Fitting a nanobody to the ferric uptake regulation protein

How can one binder suit a surface that mixes oily side chains, exposed backbone and charges of both signs? That is the problem at this site on the ferric uptake regulation protein from Pseudomonadota, where a nanobody must cover nonpolar patches while giving partners to the polar groups it buries. The structures here are predictions, and every binding outcome is computed from them, not measured.

The target sequence is: MERMTRQRGAVIDALREAGRPLSPAEILAAAQHQVPSLGLATVYRNIRALVEGEQVHAVELPGQPDRYELSEVPGAATHRHYFQCLSCDRVFPLEGCPGHLEEITPPGFEVEHHELTLLGRCPDCASKPGKRRKAAARDH

The starting nanobody is: QVQLQESGGGLVQAGGSLRLSCAVSGITSSGGAMYWYRQAPGKQRELVAIIFGDDYTEYADSAKGRFTISRDNTKNTVYLQMDNLKPEDTAVYYCNAFIGGKDYWGQGTQVTVSS

Folding the sequences together gives this model.
Amino acid sequence: MERMTRQRGAVIDALREAGRPLSPAEILAAAQHQVPSLGLATVYRNIRALVEGEQVHAVELPGQPDRYELSEVPGAATHRHYFQCLSCDRVFPLEGCPGHLEEITPPGFEVEHHELTLLGRCPDCASKPGKRRKAAARDH
Amino acid sequence: QVQLQESGGGLVQAGGSLRLSCAVSGITSSGGAMYWYRQAPGKQRELVAIIFGDDYTEYADSAKGRFTISRDNTKNTVYLQMDNLKPEDTAVYYCNAFIGGKDYWGQGTQVTVSS
């Protein structure tokens, strides 16, 4: 019971300090600073509990494993958009929503939802020469 | 809608091997984690193995060194290779996916290990 509270606290702290959606592997690496014996299965168990409790939400990415981030307000659905770096696979939140969606929507269509993920290179990766991506996408 | 279908269970003598398969359909992304759980009669369901992405795997202590989880993304299938089976491994084995913050479960496949 107390051990689970420490483990869950480490997961929450990892997400809070990152300020962006993290993969479970990224969460594990950060949380192991507090709980060195933490394993990936335990990270997943805590993520599932936090998602069920609406403290954390999943960030789905096209063709990519899910990421997770803290919900800003419990129970408030935040319509956020994301940037994915194709070089390092880190994911970053975008502020706001693009305008003018009505202008590109055919007449008579009612838009109920949209999704936007920008793909490119983050500042750290954009400043480096050489190969841009490891193997995140296939070019066959 | 996401559907999971396990196969490959059966009756095997102790020391034998089985390979379980979990076919995944109705999914448009490779996100999330895939799990194998098992549940013996009268016991709680327990985690056996997890795979996240292509390379991250972890096992319950009871499975380490004997079981191997893997996936084939071209077939959207997850496997559990079970070697050196023991009577204690007798259970219904369930495939589970945690994708988009939701849990999906298969119907299970029976594994029976005779002594």

Numbering runs sequentially along each chain, without an antibody scheme. The target's helices present Ala25, Leu40, Ala41, Tyr44, Ile47, Arg48 and Val51, its strands Ala58 and Tyr68, and its loops Gly39, Glu60, Gln64, Pro65 and Asp66. Every substitution is in the binder's recognition loops, CDR1 to CDR3. Each candidate is made from and compared with the reference, the best design so far.

What does Gly32Glu do in CDR1? It is predicted to improve binding, and this candidate becomes the reference. The glycine only grazes the target's Tyr44, whereas the glutamate lies against Pro65 and hydrogen bonds to the backbone of Asp66. The binder's Ser29 also meets the target's Gln64. These gains seem to outweigh the repulsion expected from placing Glu32 near the acidic side chain of Asp66.

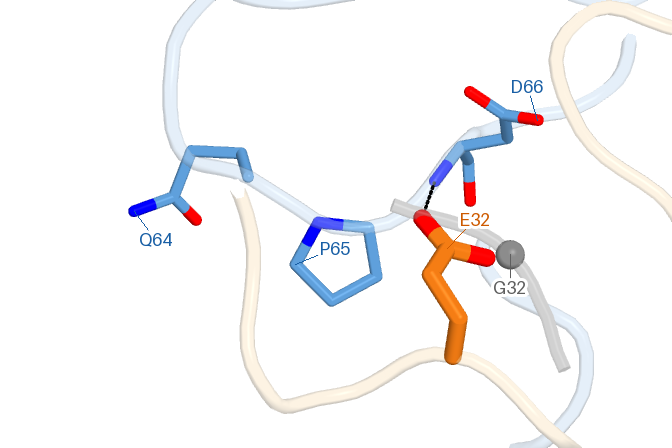
Gly32Glu beside the target's Gln64, Pro65 and Asp66, with the old side chain gray, the new one orange and target residues blue. Only one of the repeated predictions is pictured each time, with dashes for its possible hydrogen bonds; the description keeps to bonds found in a majority of the models.

How does Tyr35Ser, also in CDR1, fare? Predicted binding is stronger, so the serine is carried forward. The tyrosine rests against the target's Arg48 and hydrogen bonds to it, while the serine has no lasting contact. Elsewhere, the binder's Ile50 gains contact with the target's Leu40 and Tyr44, while Phe52 trades Ala41 for Pro24 and Phe98 leaves Val51. Removing the ring may let the neighboring surfaces settle together.

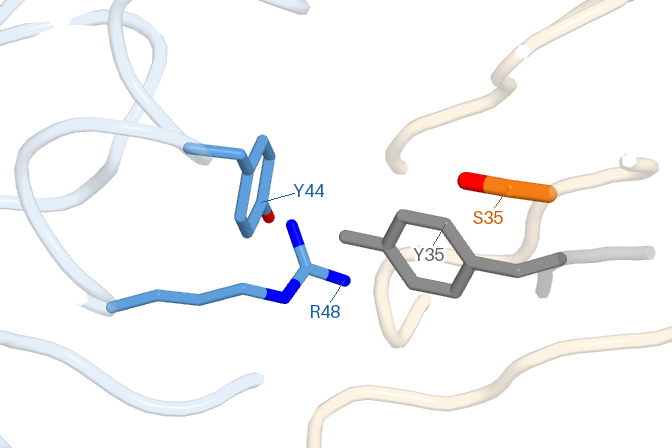
Tyr35Ser with the target's Tyr44 and Arg48.

What follows from Glu58Gln in CDR2? Predicted affinity falls, and the glutamate stays. Both side chains hydrogen bond to the backbone of the target's Leu40 and Ala41, but the glutamine no longer nestles against Leu40, nor does the binder's Ile50. Backbone NH groups at the start of a helix often favor a negative charge, which could explain why a neutral amide of similar shape does less well.

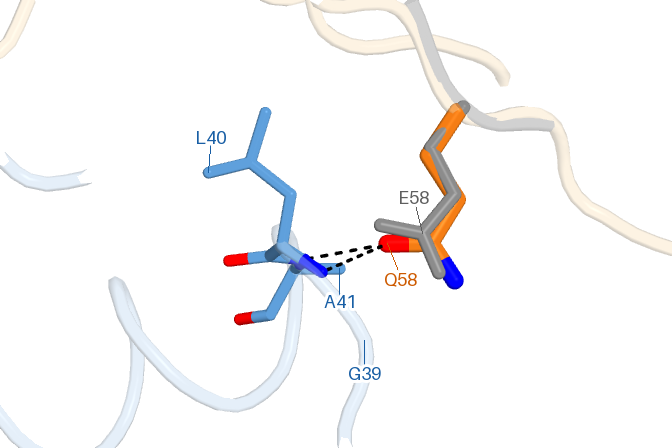
Glu58Gln with the target's Gly39, Leu40 and Ala41.

And Gly53Pro, in the same loop? Predicted binding is about the same, so the reference stands. The glycine has no regular partner, while the proline reaches the target's Pro65, and the binder's Thr28 forms a backbone hydrogen bond with Gly63. However, the binder's Ile50 loses Leu40 and Tyr44. Gains and losses appear to cancel.

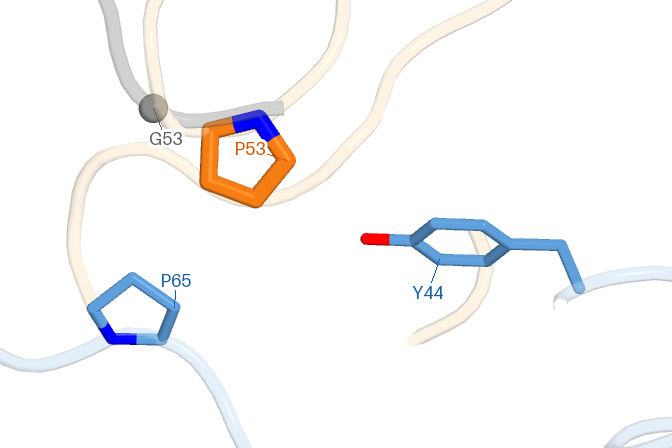
Gly53Pro with the target's Tyr44 and Pro65.

What happens with Asp103Asn in CDR3? It is predicted to weaken binding greatly and is dropped. The aspartate lies against the target's Arg48 and forms a salt bridge with it. With asparagine, the binder cannot be placed reliably, so its new contacts are unknown. Since the side chains are almost the same size, the lost charge is the likely cause.

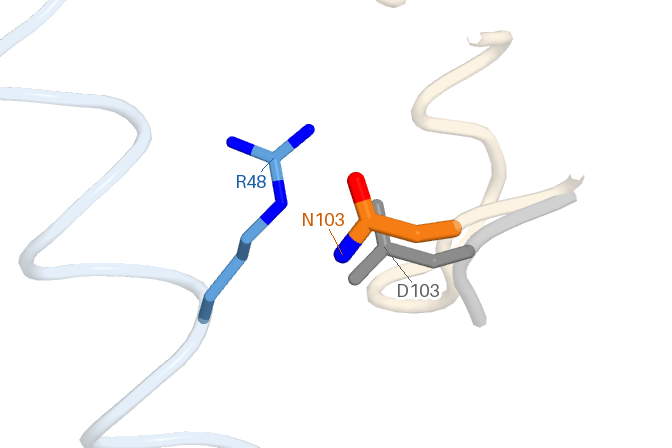
Asp103Asn laid onto the reference pose, beside the target's Arg48.

Nearby in CDR3, what is the effect of Gly101Gln? Predicted affinity falls sharply, and the glycine is retained. It sits just within reach of the target's Val51, Ala58 and Asp66, and the glutamine version yields no trustworthy arrangement of the complex. The loop may need glycine's small size or its unusual backbone freedom.

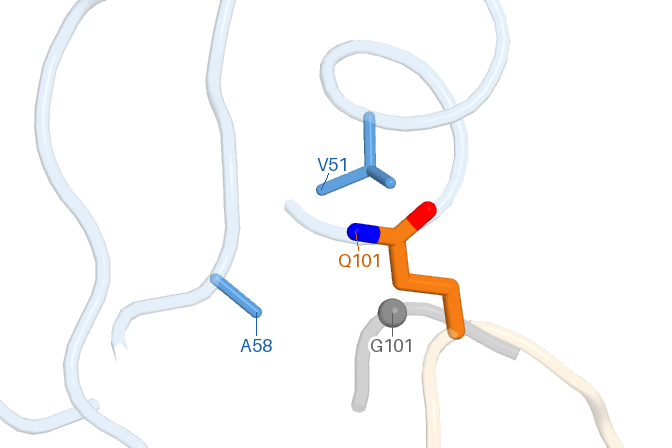
Gly101Gln with the target's Val51 and Ala58.

How do Ser30Trp in CDR1 and Asp103Gln in CDR3 act together? Predicted binding is much weaker, and neither is kept. In the reference, Ser30 brushes the target's Gly63, Gln64 and Pro65, while Asp103 pairs with Arg48. The candidate's position on the target is uncertain. Losing the charge at 103 could be enough, as with asparagine, but the tryptophan's share cannot be separated out.

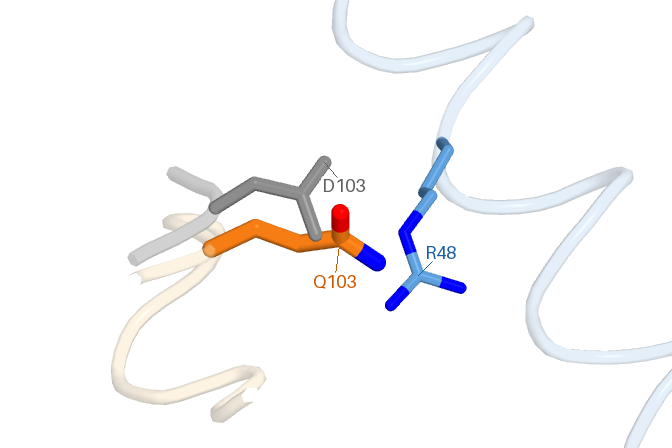
The Asp103Gln substitution laid onto the reference pose, beside the target's Arg48.

What about Gly31Leu in CDR1? It is predicted to impair binding, leaving the reference unchanged. The glycine skims the target's Pro65, but the leucine finds no stable partner. The binder's residues 28 to 30 make new hydrogen bonds to Gly63, Asp66 and Gln64, while Glu32 loses its bond to the Asp66 backbone. The loop seems to rearrange unprofitably, leaving a nonpolar side chain unused.

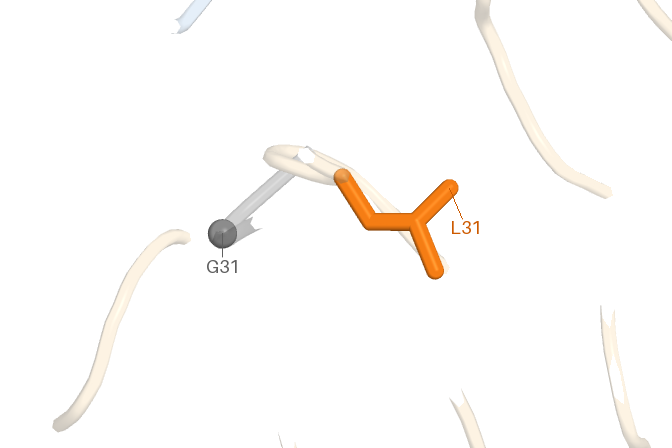
Gly31Leu, with the old binder laid onto the new pose and no target residue close enough to be drawn.

What comes of pairing Phe98Gln with Asp103Arg in CDR3? Predicted affinity drops steeply, and the pair is discarded. The phenylalanine fits among the target's Tyr44, Ile47, Arg48 and Tyr68, next to the aspartate's salt bridge. No dependable binding geometry emerges for the candidate. Removing the ring and setting a positive charge opposite Arg48 could each be costly, though this pair cannot apportion the loss.

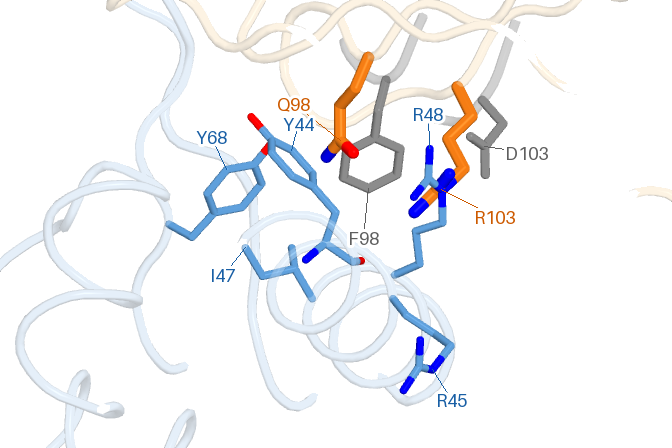
Phe98Gln and Asp103Arg laid onto the reference pose, with the target's Tyr44, Arg45, Ile47, Arg48 and Tyr68.

Where does Ile50Val in CDR2 lead? Predicted binding is weaker, so the isoleucine remains. It spans the target's Leu40, Ala41 and Tyr44, whereas the valine, one carbon smaller, reaches only Ala41. Less nonpolar bulk at this patch is a possible reason.

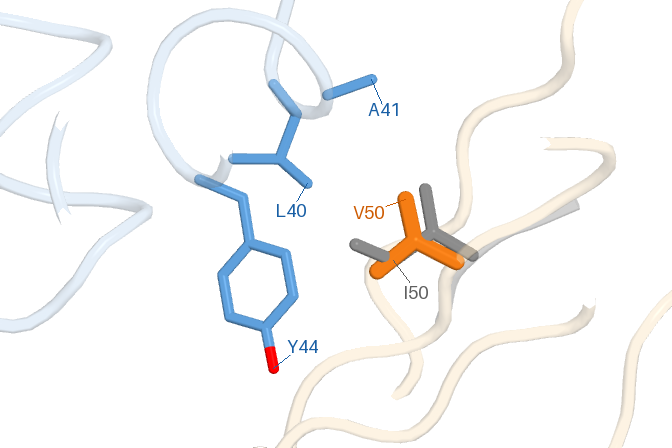
Ile50Val with the target's Leu40, Ala41 and Tyr44.

What of Ile50Leu combined with Ile99Arg in CDR3? Together they are predicted to strengthen binding, and both enter the reference. The contacts do not explain why. Leucine keeps isoleucine's bulk but, like valine, meets only the target's Ala41, and either residue at 99 just grazes Asp66. The binder's Tyr56 shifts from Ala25 to Leu40. Arginine may complement the nearby acidic loop, but neither substitution can be credited alone.

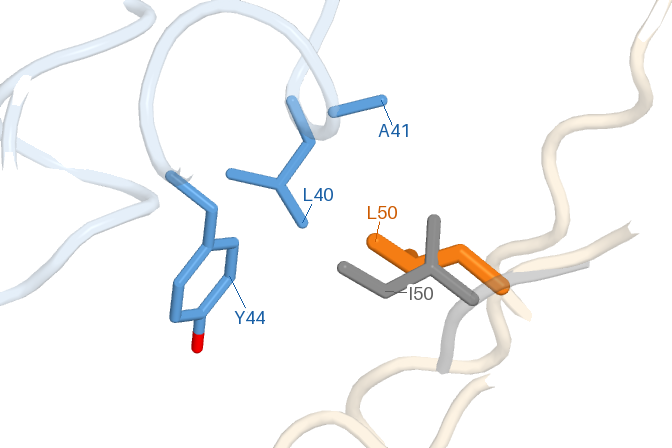
The Ile50Leu substitution with the target's Leu40, Ala41 and Tyr44.

How does CDR2 respond to Phe52Tyr with Gly53Pro? The pair is predicted to impair binding severely and is set aside. Phe52 lies against the target's Ala25 and Leu40; the tyrosine exchanges Ala25 for Tyr44 and hydrogen bonds to the Ala41 backbone. The proline meets Pro65, and the binder's Arg99 forms a salt bridge with Glu60. However, the binder's Glu32 loses both Pro65 and the Asp66 backbone, which may outweigh the additions.

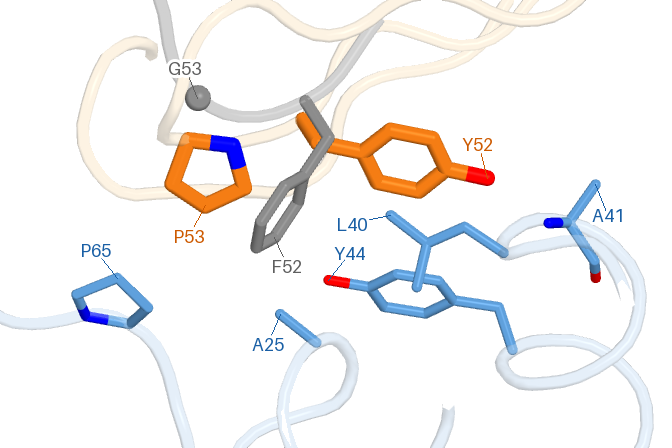
Phe52Tyr and Gly53Pro with the target's Ala25, Leu40, Ala41, Tyr44 and Pro65.

What does Ser35Tyr do to the current CDR1? Predicted affinity falls, and the serine stays. Unlike serine, the restored ring presses against the target's Tyr44 and Arg48. The added contact does not account for a loss, but both directions of this exchange favor serine, suggesting that a large side chain crowds the spot.

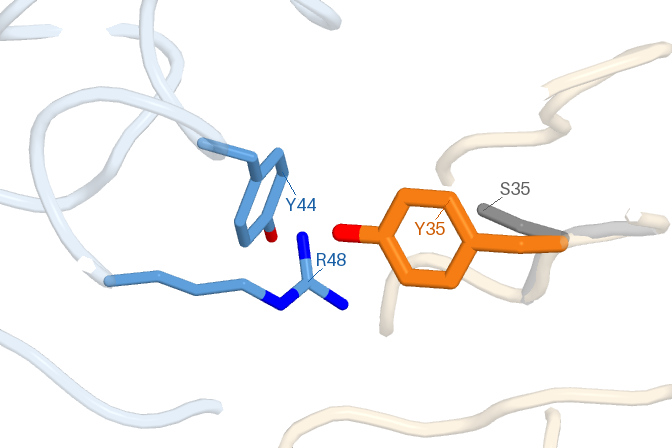
Ser35Tyr with the target's Tyr44 and Arg48.

How does Gly53Pro fare alone on this reference? It is predicted to weaken binding and is not adopted. At a position previously out of contact, the proline just brushes the target's Tyr44. The binder's Arg99 gains salt bridges to Glu60 and Asp66, but Glu32 loses Pro65 and the Asp66 backbone, and Phe52 leaves Ala25. As the substitution was neutral earlier, its cost seems to depend on the surrounding residues.

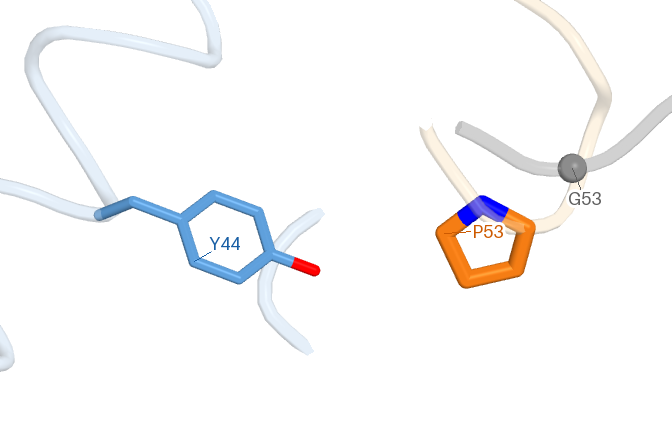
Gly53Pro with the target's Tyr44.

What happens when CDR3 takes Gly100Thr and Gly101Tyr? Predicted binding is far weaker, so both glycines remain. The threonine preserves the backbone hydrogen bond to the target's Asp66, bonds further to that residue and touches Glu60. The tyrosine covers Val51 and Ala58, which glycine only skims, and hydrogen bonds to the Ala58 backbone. Yet the binder's Phe98 loses Tyr68, so the added bulk may distort the loop's fit.

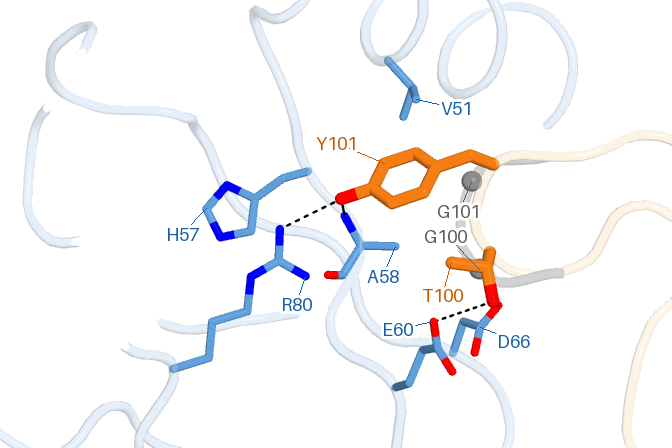
Gly100Thr and Gly101Tyr with target residues including Val51, Ala58, Glu60 and Asp66.

What does Phe52Tyr do by itself in CDR2? Predicted affinity is essentially unchanged, and the reference keeps phenylalanine. The tyrosine holds on to the target's Ala25 and Leu40 and adds Pro24 and Tyr44, without evident benefit. Either ring seems acceptable, so the severe loss alongside Gly53Pro appears to arise from the combination.

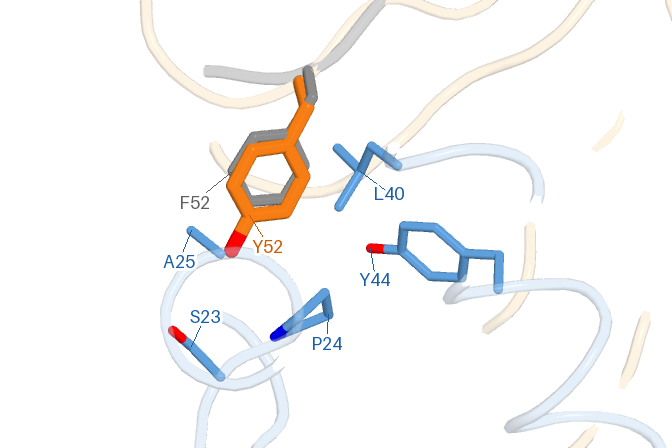
Phe52Tyr with the target's Pro24, Ala25, Leu40 and Tyr44.

What is the result of Gly101Ile in CDR3? Predicted binding is weaker, and the candidate is passed over. The isoleucine makes fuller contact with the target's Val51 than glycine does, and the binder's Gly100 gains a hydrogen bond to Tyr68. Those gains leave the decline unexplained. Still, polar, aromatic and aliphatic replacements all appear in weaker candidates, which points to a need for glycine's compactness or flexibility.

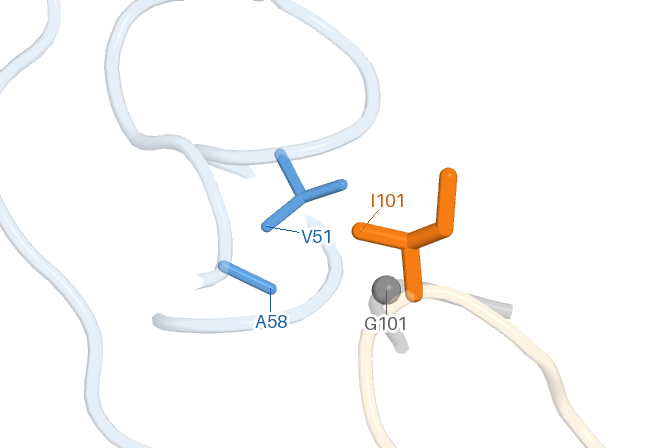
Gly101Ile with the target's Val51 and Ala58.

And Gly53Pro in CDR2 together with Arg99Ile in CDR3? Predicted affinity falls, so the reference holds. The proline adds contact with the target's Pro65, while isoleucine, like arginine, is only at the edge of Asp66. The binder's Phe52 loses Ala25, Glu58 loses Gly39, and Phe98 trades Ile47 for Val51. Because the proline alone is also unfavorable on this reference, the result does not establish the arginine's value.

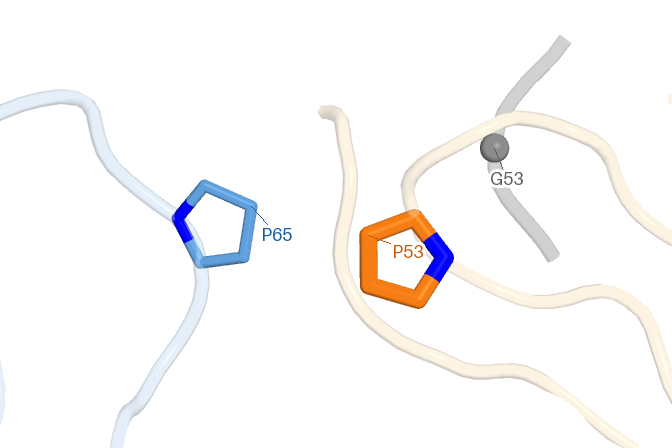
The Gly53Pro substitution with the target's Pro65.

The best design overall carries Gly32Glu, Tyr35Ser, Ile50Leu and Ile99Arg. Its interface is modelled with confidence, and its predicted binding is much stronger than the starting nanobody's.

Its sequence is: QVQLQESGGGLVQAGGSLRLSCAVSGITSSGEAMSWYRQAPGKQRELVALIFGDDYTEYADSAKGRFTISRDNTKNTVYLQMDNLKPEDTAVYYCNAFRGGKDYWGQGTQVTVSS

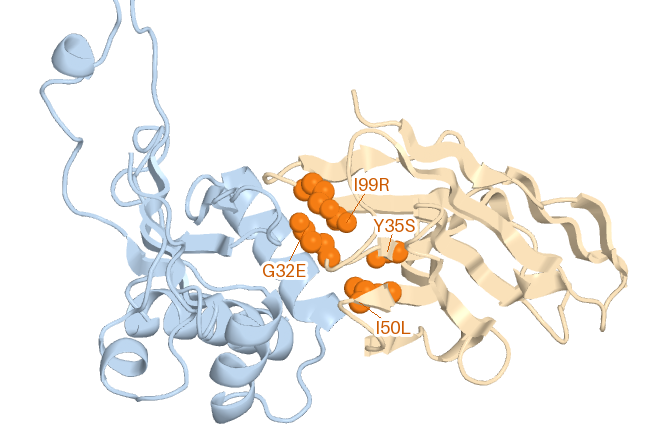
The whole final complex, with the target pale blue, the binder pale orange and the side chains that differ from the start as orange spheres.

What, then, does this target want from a binder? The predictions favor acidic side chains at binder position 103, for the target's Arg48, and at 58, for the backbone of Leu40 and Ala41. They also favor glutamate at 32, reaching Pro65 and the Asp66 backbone. In the best model, the binder's Asn96 also hydrogen bonds to Arg48, and the Gly100 backbone to Asp66.

The modelled nonpolar contact comes from the binder's Phe98 among Tyr44, Ile47, Arg48 and Tyr68, either aromatic ring at 52 by Ala25 and Leu40, Tyr56 on Leu40 and Ala33 on Tyr44. Leucine at 50 and arginine at 99 are favored as a pair.

Elsewhere the predictions favor leaving room, with serine at 35 and glycine at 31, 53 and especially 101. They argue against neutralizing the acids at 58 and 103, shrinking 50 to valine, or adding bulk merely to touch more of the target.